The target was a DUF2285 domain-containing protein from an unclassified Mesorhizobium, represented by a sequence that may cover only one domain: MKPGLLEEVPWSDDSMTVYDKENYTIYLQILDACADNATIEEMAELILGIDPALEPVRARNAVRSHIDRANWMVTTGSKHLFAG

Its site was largely helical and mixed the nonpolar Leu28, Ala33, Leu46 and Ile47 with the polar Thr25 and Gln29 and the acidic Asp32, Asp36, Glu42 and Glu45. Loops contributed Lys2 and Ala38.

The binder was a nanobody, numbered here sequentially along the chain, and it began as: QVQLVESGGGLVQAGGSLRLSCAASGRIFRFITMGWFRQAPGKEREFVAAINRRGDSTYYADSVKGRFTISRDNAKNTVYLQMNSLKPEDTAVYYCAASKRFSAKAIRPEDYDYWGQGTQVTVSS

Predicted complex (target, then binder):
């Protein structure tokens, strides 16, 4: 896994976290990959730096948590960013 | 780590053709967007063409559309730029670049994370 990344994204329902501010480009890459129909394995390896053959469970968990946070950022989170 | 090495540059007469190659090393080549940029003396580096990781989406600068074709061979970790109907204004150092972006619409130099050393293309009149 690339330095500074976490398997489980820290979550806040009301604001951006420190992790979000430091890693928002990861979320953009995740959204870009999802729009291109990339697989979980492709996102794990290219975006998060996890070898999906060696660590398949870690790869799935990390990609899933980042997808969930990236989707929050585009939907619910954008309302908080623009409201403040 | 990704290393990019361009080849195939040279001197060619106007109206001629050249094929540039970019050999990429590193495990992640199959998962990234590849592009070609060029820089003429005294000018800023400009976008030429890009191709996504699957090779099924391409994007070209208006100045080269219909004359240049980008392609890739993921089995050989190589991207190509076929340049036809060359003009003197195509004279430049051509750079291969790789991006962690999935979209071939990555047209800015700052969208690209890895760069080759460049290969000179000179088109004489």
């Amino acid at each position: 896994m690339k330095p500074g990344l976490l398997e489980e994204v820290p979550w806040s329902d009301d604001s951006m976290t420190v992790y979000d501010k430091e890693n928002y480009t990861i979320y953009l890459q995740i959204l870009d990959a999802c729009a291109d129909n990339a697989t979980i394995e492709e996102m794990a390896e290219l975006i998060l730096g996890i070898d999906p053959a060696l660590e398949p469970v870690r790869a799935r968990n990390a990609v899933r948590s980042h997808i969930d946070r990236a989707n929050w950022m585009v939907t619910t989170g954008s309302k908080h960013l623009f409201a403040g | 780590q990704v290393q990019l090495v361009e080849s195939g540059g040279g001197l060619v007469q106007a109206g001629g053709s050249l094929r540039l190659s970019c050999a990429a090393s590193g495990r992640i080549f199959r998962f990234i967007t590849m592009g070609w940029f060029r820089q003429a003396p005294g000018k800023e580096r400009e976008f030429v063409a890009a191709i996504n990781r699957r090779g099924d989406s391409t994007y070209y600068a208006d100045s080269v559309k219909g004359r240049f074709t980008i392609s890739r061979d993921n089995a050989k970790n190589t991207v190509y730029l076929q340049m036809n109907s060359l003009k003197p204004e195509d004279t430049a150092v051509y750079y291969c670049a790789a991006s962690k972006r999935f979209s071939a619409k990555a047209i800015r130099p700052e969208d690209y994370d890895y760069w080759g050393q460049g290969t000179q293309v000179t088109v004489s009149s």

At the outset, binder Phe31 in CDR1 lay against target Glu42 and Leu46, and Arg53 in CDR2 formed salt bridges with target Asp36 and Glu42. In CDR3, Arg101 paired with target Asp32, while Phe102 sat among target Asp32, Ala33, Asp36, Ala38, Leu46 and Ile47. Nothing here was measured; all structures and outcomes were computed. Each round was compared with the baseline, the best design up to that point.

The first round made the CDR1 swap R27N, and predicted binding went up. Binder Arg27 had only grazed target Glu45, and Asn27 made no lasting contact. Binder Arg53 reached target Leu46 but lost Ala38 and its salt bridge to Asp36. These changes did not readily explain the gain, and the variant became the baseline.

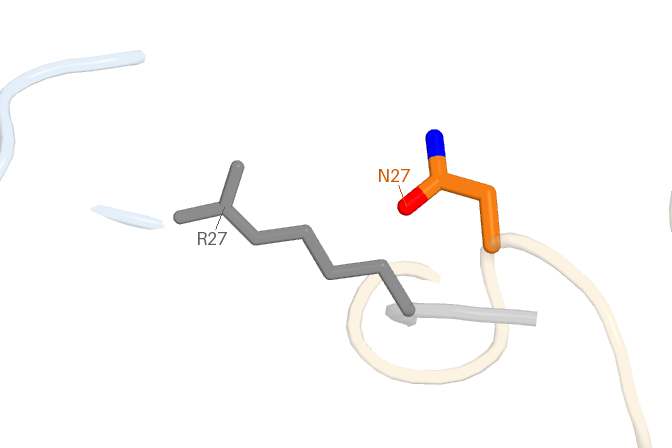
R27N, with the old binder laid onto the new pose, the old side chain gray and the new one orange; target residues, blue in other close-ups, are too distant to be drawn. The close-ups each come from a single predicted structure, whose polar contacts are dashed; the text goes by what most predictions agree on, which may be fewer bonds.

With R101F in CDR3, engagement with the target likely faded in the model. The salt bridge to target Asp32 gave way to a ring resting on Leu28, Gln29 and Asp32, and binder Asn52 lost its hydrogen bond to target Asp36. In this background, the new packing apparently did not repay the lost polar interactions, and the swap was dropped.

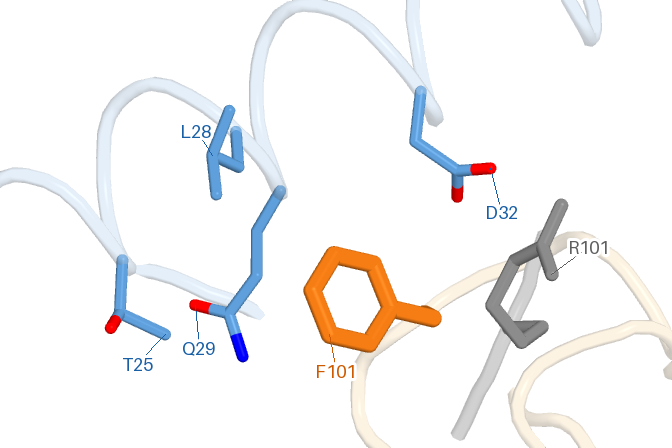
R101F, with target Thr25, Leu28, Gln29 and Asp32.

By the model's reckoning, the R30L variant was a stronger binder than the baseline. Neither side chain at this CDR1 position held a steady target contact, so the effect was probably indirect. Binder Arg54 now met target Glu42, and binder Lys100 and Phe102 reached target Gln29, although the salt bridge from binder Arg53 to Glu42 disappeared. The swap was kept.

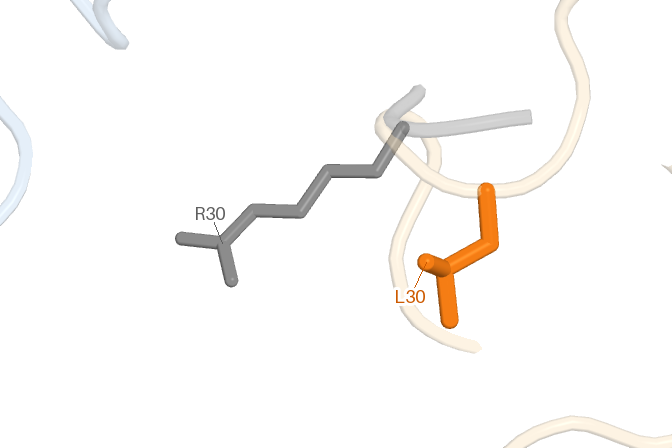
R30L, with the old binder laid onto the new pose and no target residue near enough to draw.

Round four combined L30Y, F31L and R101F, and the variant was predicted to bind more strongly than the baseline. Binder positions 30 and 31 lacked stable contacts both before and after, Phe31 having already lost its initial ones. Phe101 again traded the salt bridge for packing against target Leu28, Gln29 and Asp32, while binder Lys100 settled against target Thr25 and Gln29. A swap that had been unfavorable alone thus belonged to a favorable set. No single swap could be credited from this round, and all three were carried forward.

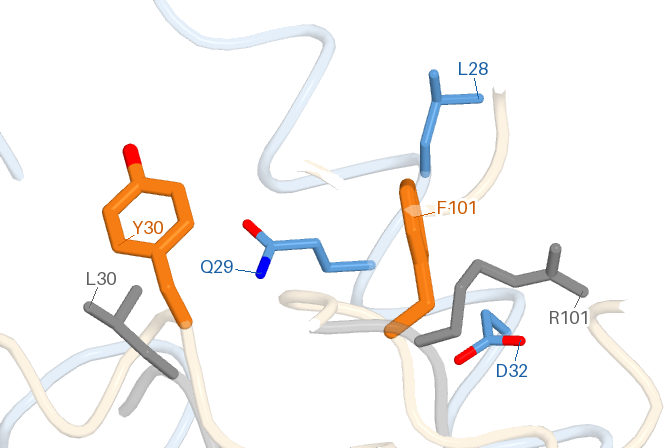
R101F and L30Y, with target Leu28, Gln29 and Asp32.

F102Y was predicted to disfavor complex formation strongly. Binder Phe102 had made a backbone hydrogen bond to target Asp32 and nestled among Ala33, Asp36, Ala38, Leu46 and Ile47, whereas the variant could not be placed reliably. This mostly nonpolar patch may have had no room or partner for an added hydroxyl. Phenylalanine stayed.

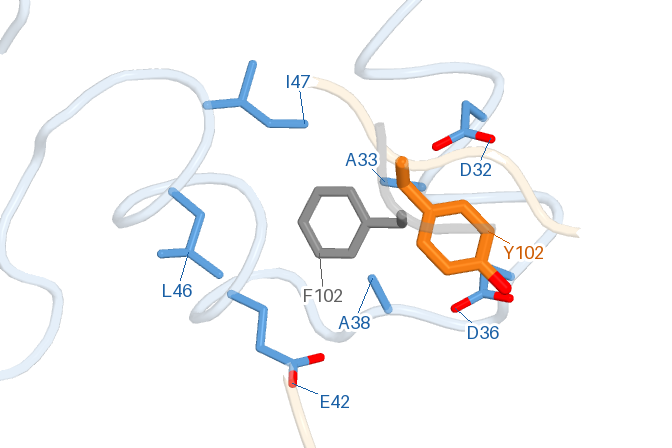
F102Y laid onto the earlier pose, with target Asp32, Ala33, Asp36, Ala38, Glu42, Leu46 and Ile47.

Next came I32L together with A106V, and computed binding rose. Binder Leu32 touched target Leu46 as isoleucine had, and position 106 in CDR3 made no steady contact in either form. The pose shifted, however: binder Ile28 met target Glu45, binder Leu31 met target Glu42 and Leu46, and binder Phe29 left target Lys2, Leu46 and Gly49. This reseating of CDR1 may have underlain the gain, though the two swaps were not separated. Both entered the baseline.

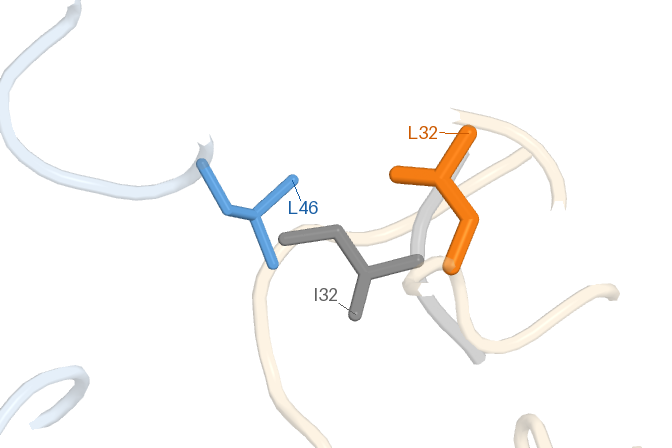
I32L, with target Leu46.

For the variant carrying K100Q and F101N, modelled engagement fell steeply. Binder Gln100 stayed against target Leu46 and removed a positive charge near target Lys2. Asn101, however, only brushed target Asp32, where the ring had spanned Thr25, Leu28, Gln29 and Asp32. Lost packing plausibly outweighed any relief of repulsion, although either swap could have contributed. Neither was kept.

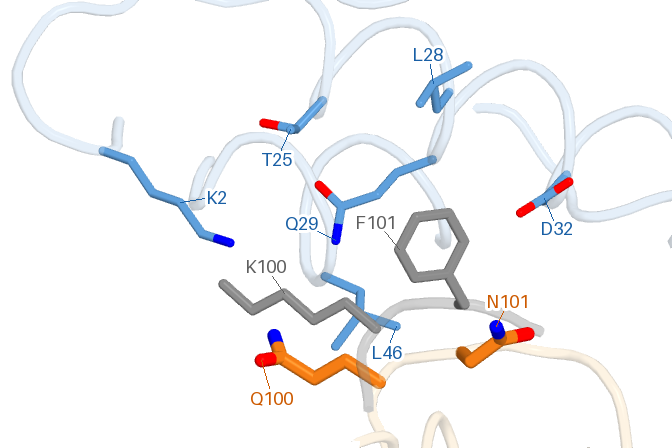
F101N and K100Q, with target Lys2, Thr25, Leu28, Gln29, Asp32 and Leu46.

The model rated the lone reversal F101R a far weaker binder than the baseline. Arginine regained its salt bridge with target Asp32 but gave up the ring's broad packing, and binder Ile28 and Leu32 lost target Glu45 and Leu46, respectively. Set beside round two, this suggested that the preference at position 101 depended on the rest of the binder, perhaps on how CDR1 was seated. Phe101 was retained.

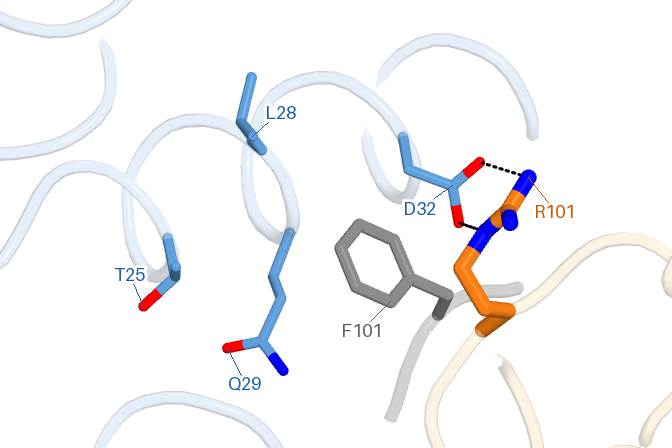
F101R, with target Thr25, Leu28, Gln29 and Asp32.

When F101L and F102W were assessed together, the variant was expected to bind much less strongly than the baseline. The two binder rings had covered target residues from Thr25 to Leu46, and no dependable pose emerged after their replacement. Leucine may have covered too little surface, or tryptophan may have been too bulky. The pair was discarded.

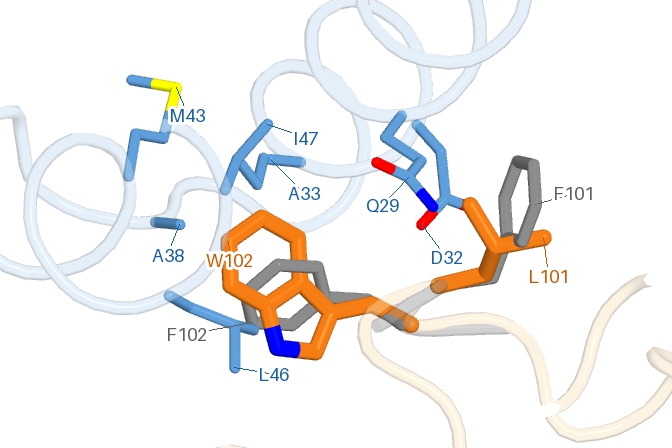
F102W and F101L laid onto the earlier pose, with target Gln29, Asp32, Ala33, Ala38, Met43, Leu46 and Ile47.

Pairing L32A with F101R likely hindered complex formation severely, according to the prediction. The swaps shortened a binder side chain that had rested on target Leu46 and removed the ring beside target Leu28 and Gln29. The pose was too uncertain to interpret, and since F101R alone had been very costly, the effect of alanine remained unknown. The baseline stood.

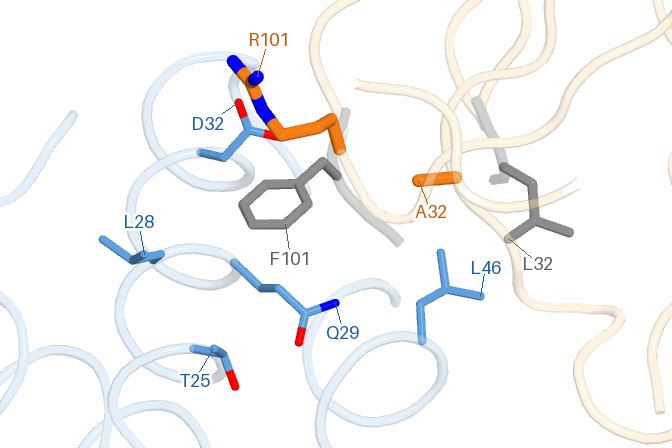
F101R and L32A, with target Thr25, Leu28, Gln29, Asp32 and Leu46.

Round eleven tested F101S, and predicted binding went down sharply. Serine scarcely reached target Asp32 and left Thr25, Leu28 and Gln29 without the ring's cover, while binder Leu32 lost target Leu46. A small polar side chain seemed no substitute for an aromatic face, so the swap was rejected.

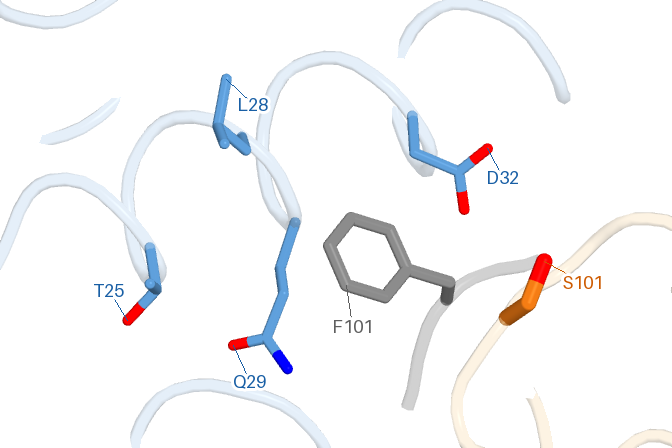
F101S, with target Thr25, Leu28, Gln29 and Asp32.

The L31I variant's computed engagement with the target weakened greatly. Binder Leu31 had leaned on target Glu42 and Leu46, but its isomer held neither. As the two are similarly hydrophobic, shape was the probable cause, with isoleucine branching closer to the backbone. Leucine remained.

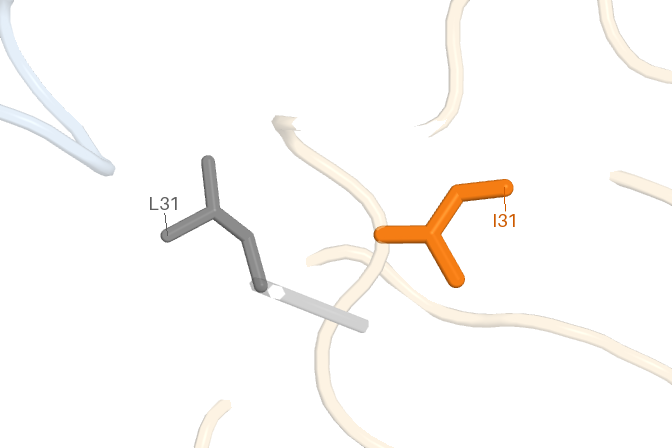
L31I, with the old binder laid onto the new pose and no target residue near enough to draw.

In the model's estimation, F102N gave a much weaker binder than the baseline. No trustworthy pose was found once the ring beside target Ala33, Ala38 and Leu46 was gone. A short amide presumably could not fill that nonpolar patch, and the swap was set aside.

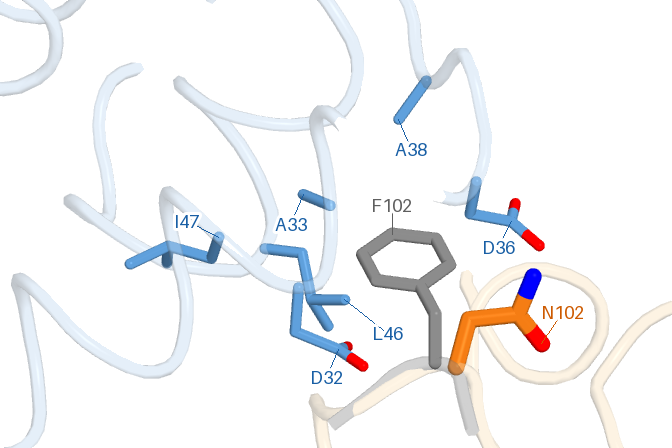
F102N laid onto the earlier pose, with target Asp32, Ala33, Asp36, Ala38, Leu46 and Ile47.

On assessment, the Y30R variant was predicted to bind about as strongly as the baseline. Binder Tyr30 had only skimmed target Glu45, whereas arginine formed a salt bridge with it. Such pairs often yield little because both charges must shed water, and binder Phe101 also lost target Thr25. Tyr30 was left in place.

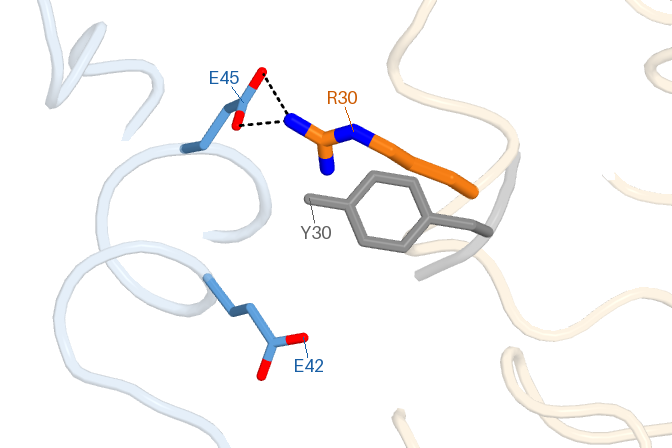
Y30R, with target Glu42 and Glu45.

K100I was computed to disfavor complex formation by a wide margin. Isoleucine removed the like charge near target Lys2 and touched Gln29 and Ile47 as well as Leu46, yet binder Leu32 lost target Leu46 and binder Phe101 lost target Thr25. The branched side chain may have gained its contacts at its neighbors' expense. Lys100 was kept.

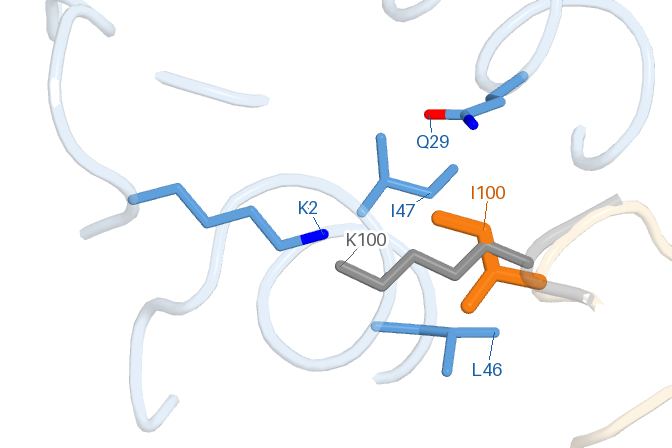
K100I, with target Lys2, Gln29, Leu46 and Ile47.

With L31F, which restored the starting residue, predicted binding dropped heavily. Phenylalanine met target Glu42 and Leu46 just as leucine had, so the contacts did not account for the loss. Together with L31I, it pointed to a preference for leucine's shape in this pose, and the swap was not adopted.

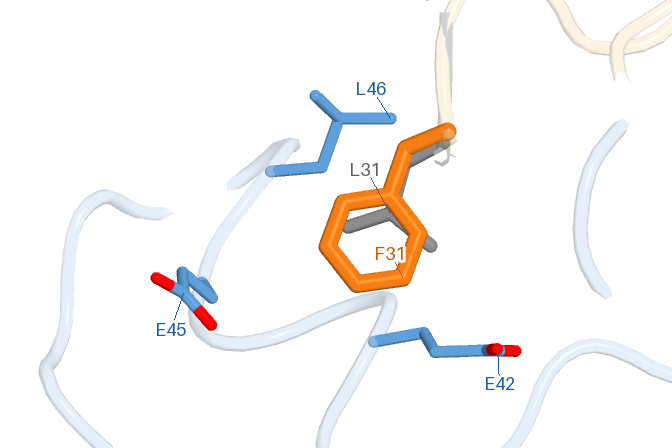
L31F, with target Glu42, Glu45 and Leu46.

The best design overall was that of round six, which differed from the start by R27N, R30Y, F31L, I32L, R101F and A106V. It had a confidently modelled interface and was predicted to bind far better than the starting nanobody. Its sequence was: QVQLVESGGGLVQAGGSLRLSCAASGNIFYLLTMGWFRQAPGKEREFVAAINRRGDSTYYADSVKGRFTISRDNAKNTVYLQMNSLKPEDTAVYYCAASKFFSAKVIRPEDYDYWGQGTQVTVSS

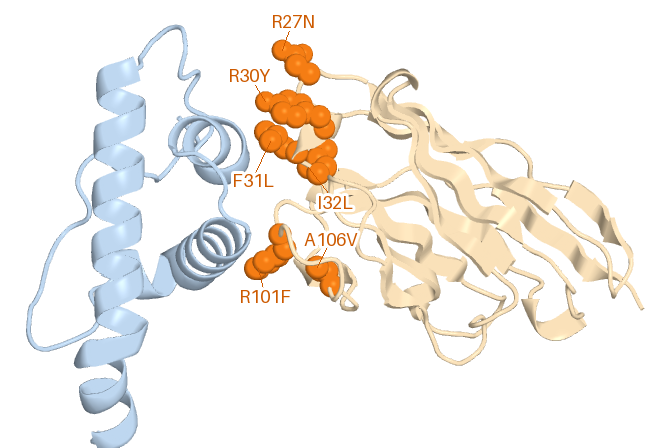
The whole final complex, with the target pale blue, the binder pale orange and the side chains that differ from the start as orange spheres.

Taken together, the predictions favored two adjacent phenylalanines in CDR3: Phe102 against target Ala33, Asp36, Ala38 and Leu46, and, given the accompanying swaps, Phe101 across target Thr25, Leu28, Gln29 and Asp32. In CDR1 they favored Leu31 against target Glu42 and Leu46, supported by the aliphatic Ile28 and Leu32. Polar contacts completed the interface, with binder Arg53 bridging to target Asp36 and Glu42, binder Arg54 to target Asp36, and the backbones of binder Phe102 and Ser103 bonding to target Asp32. The flexible binder Lys100 was preferred to isoleucine despite its nearness to target Lys2. In this final setting, the predictions argued against tyrosine or asparagine at binder position 102, arginine or a small polar residue at 101, and isoleucine or phenylalanine at 31, and they offered no reward for an extra salt bridge from position 30.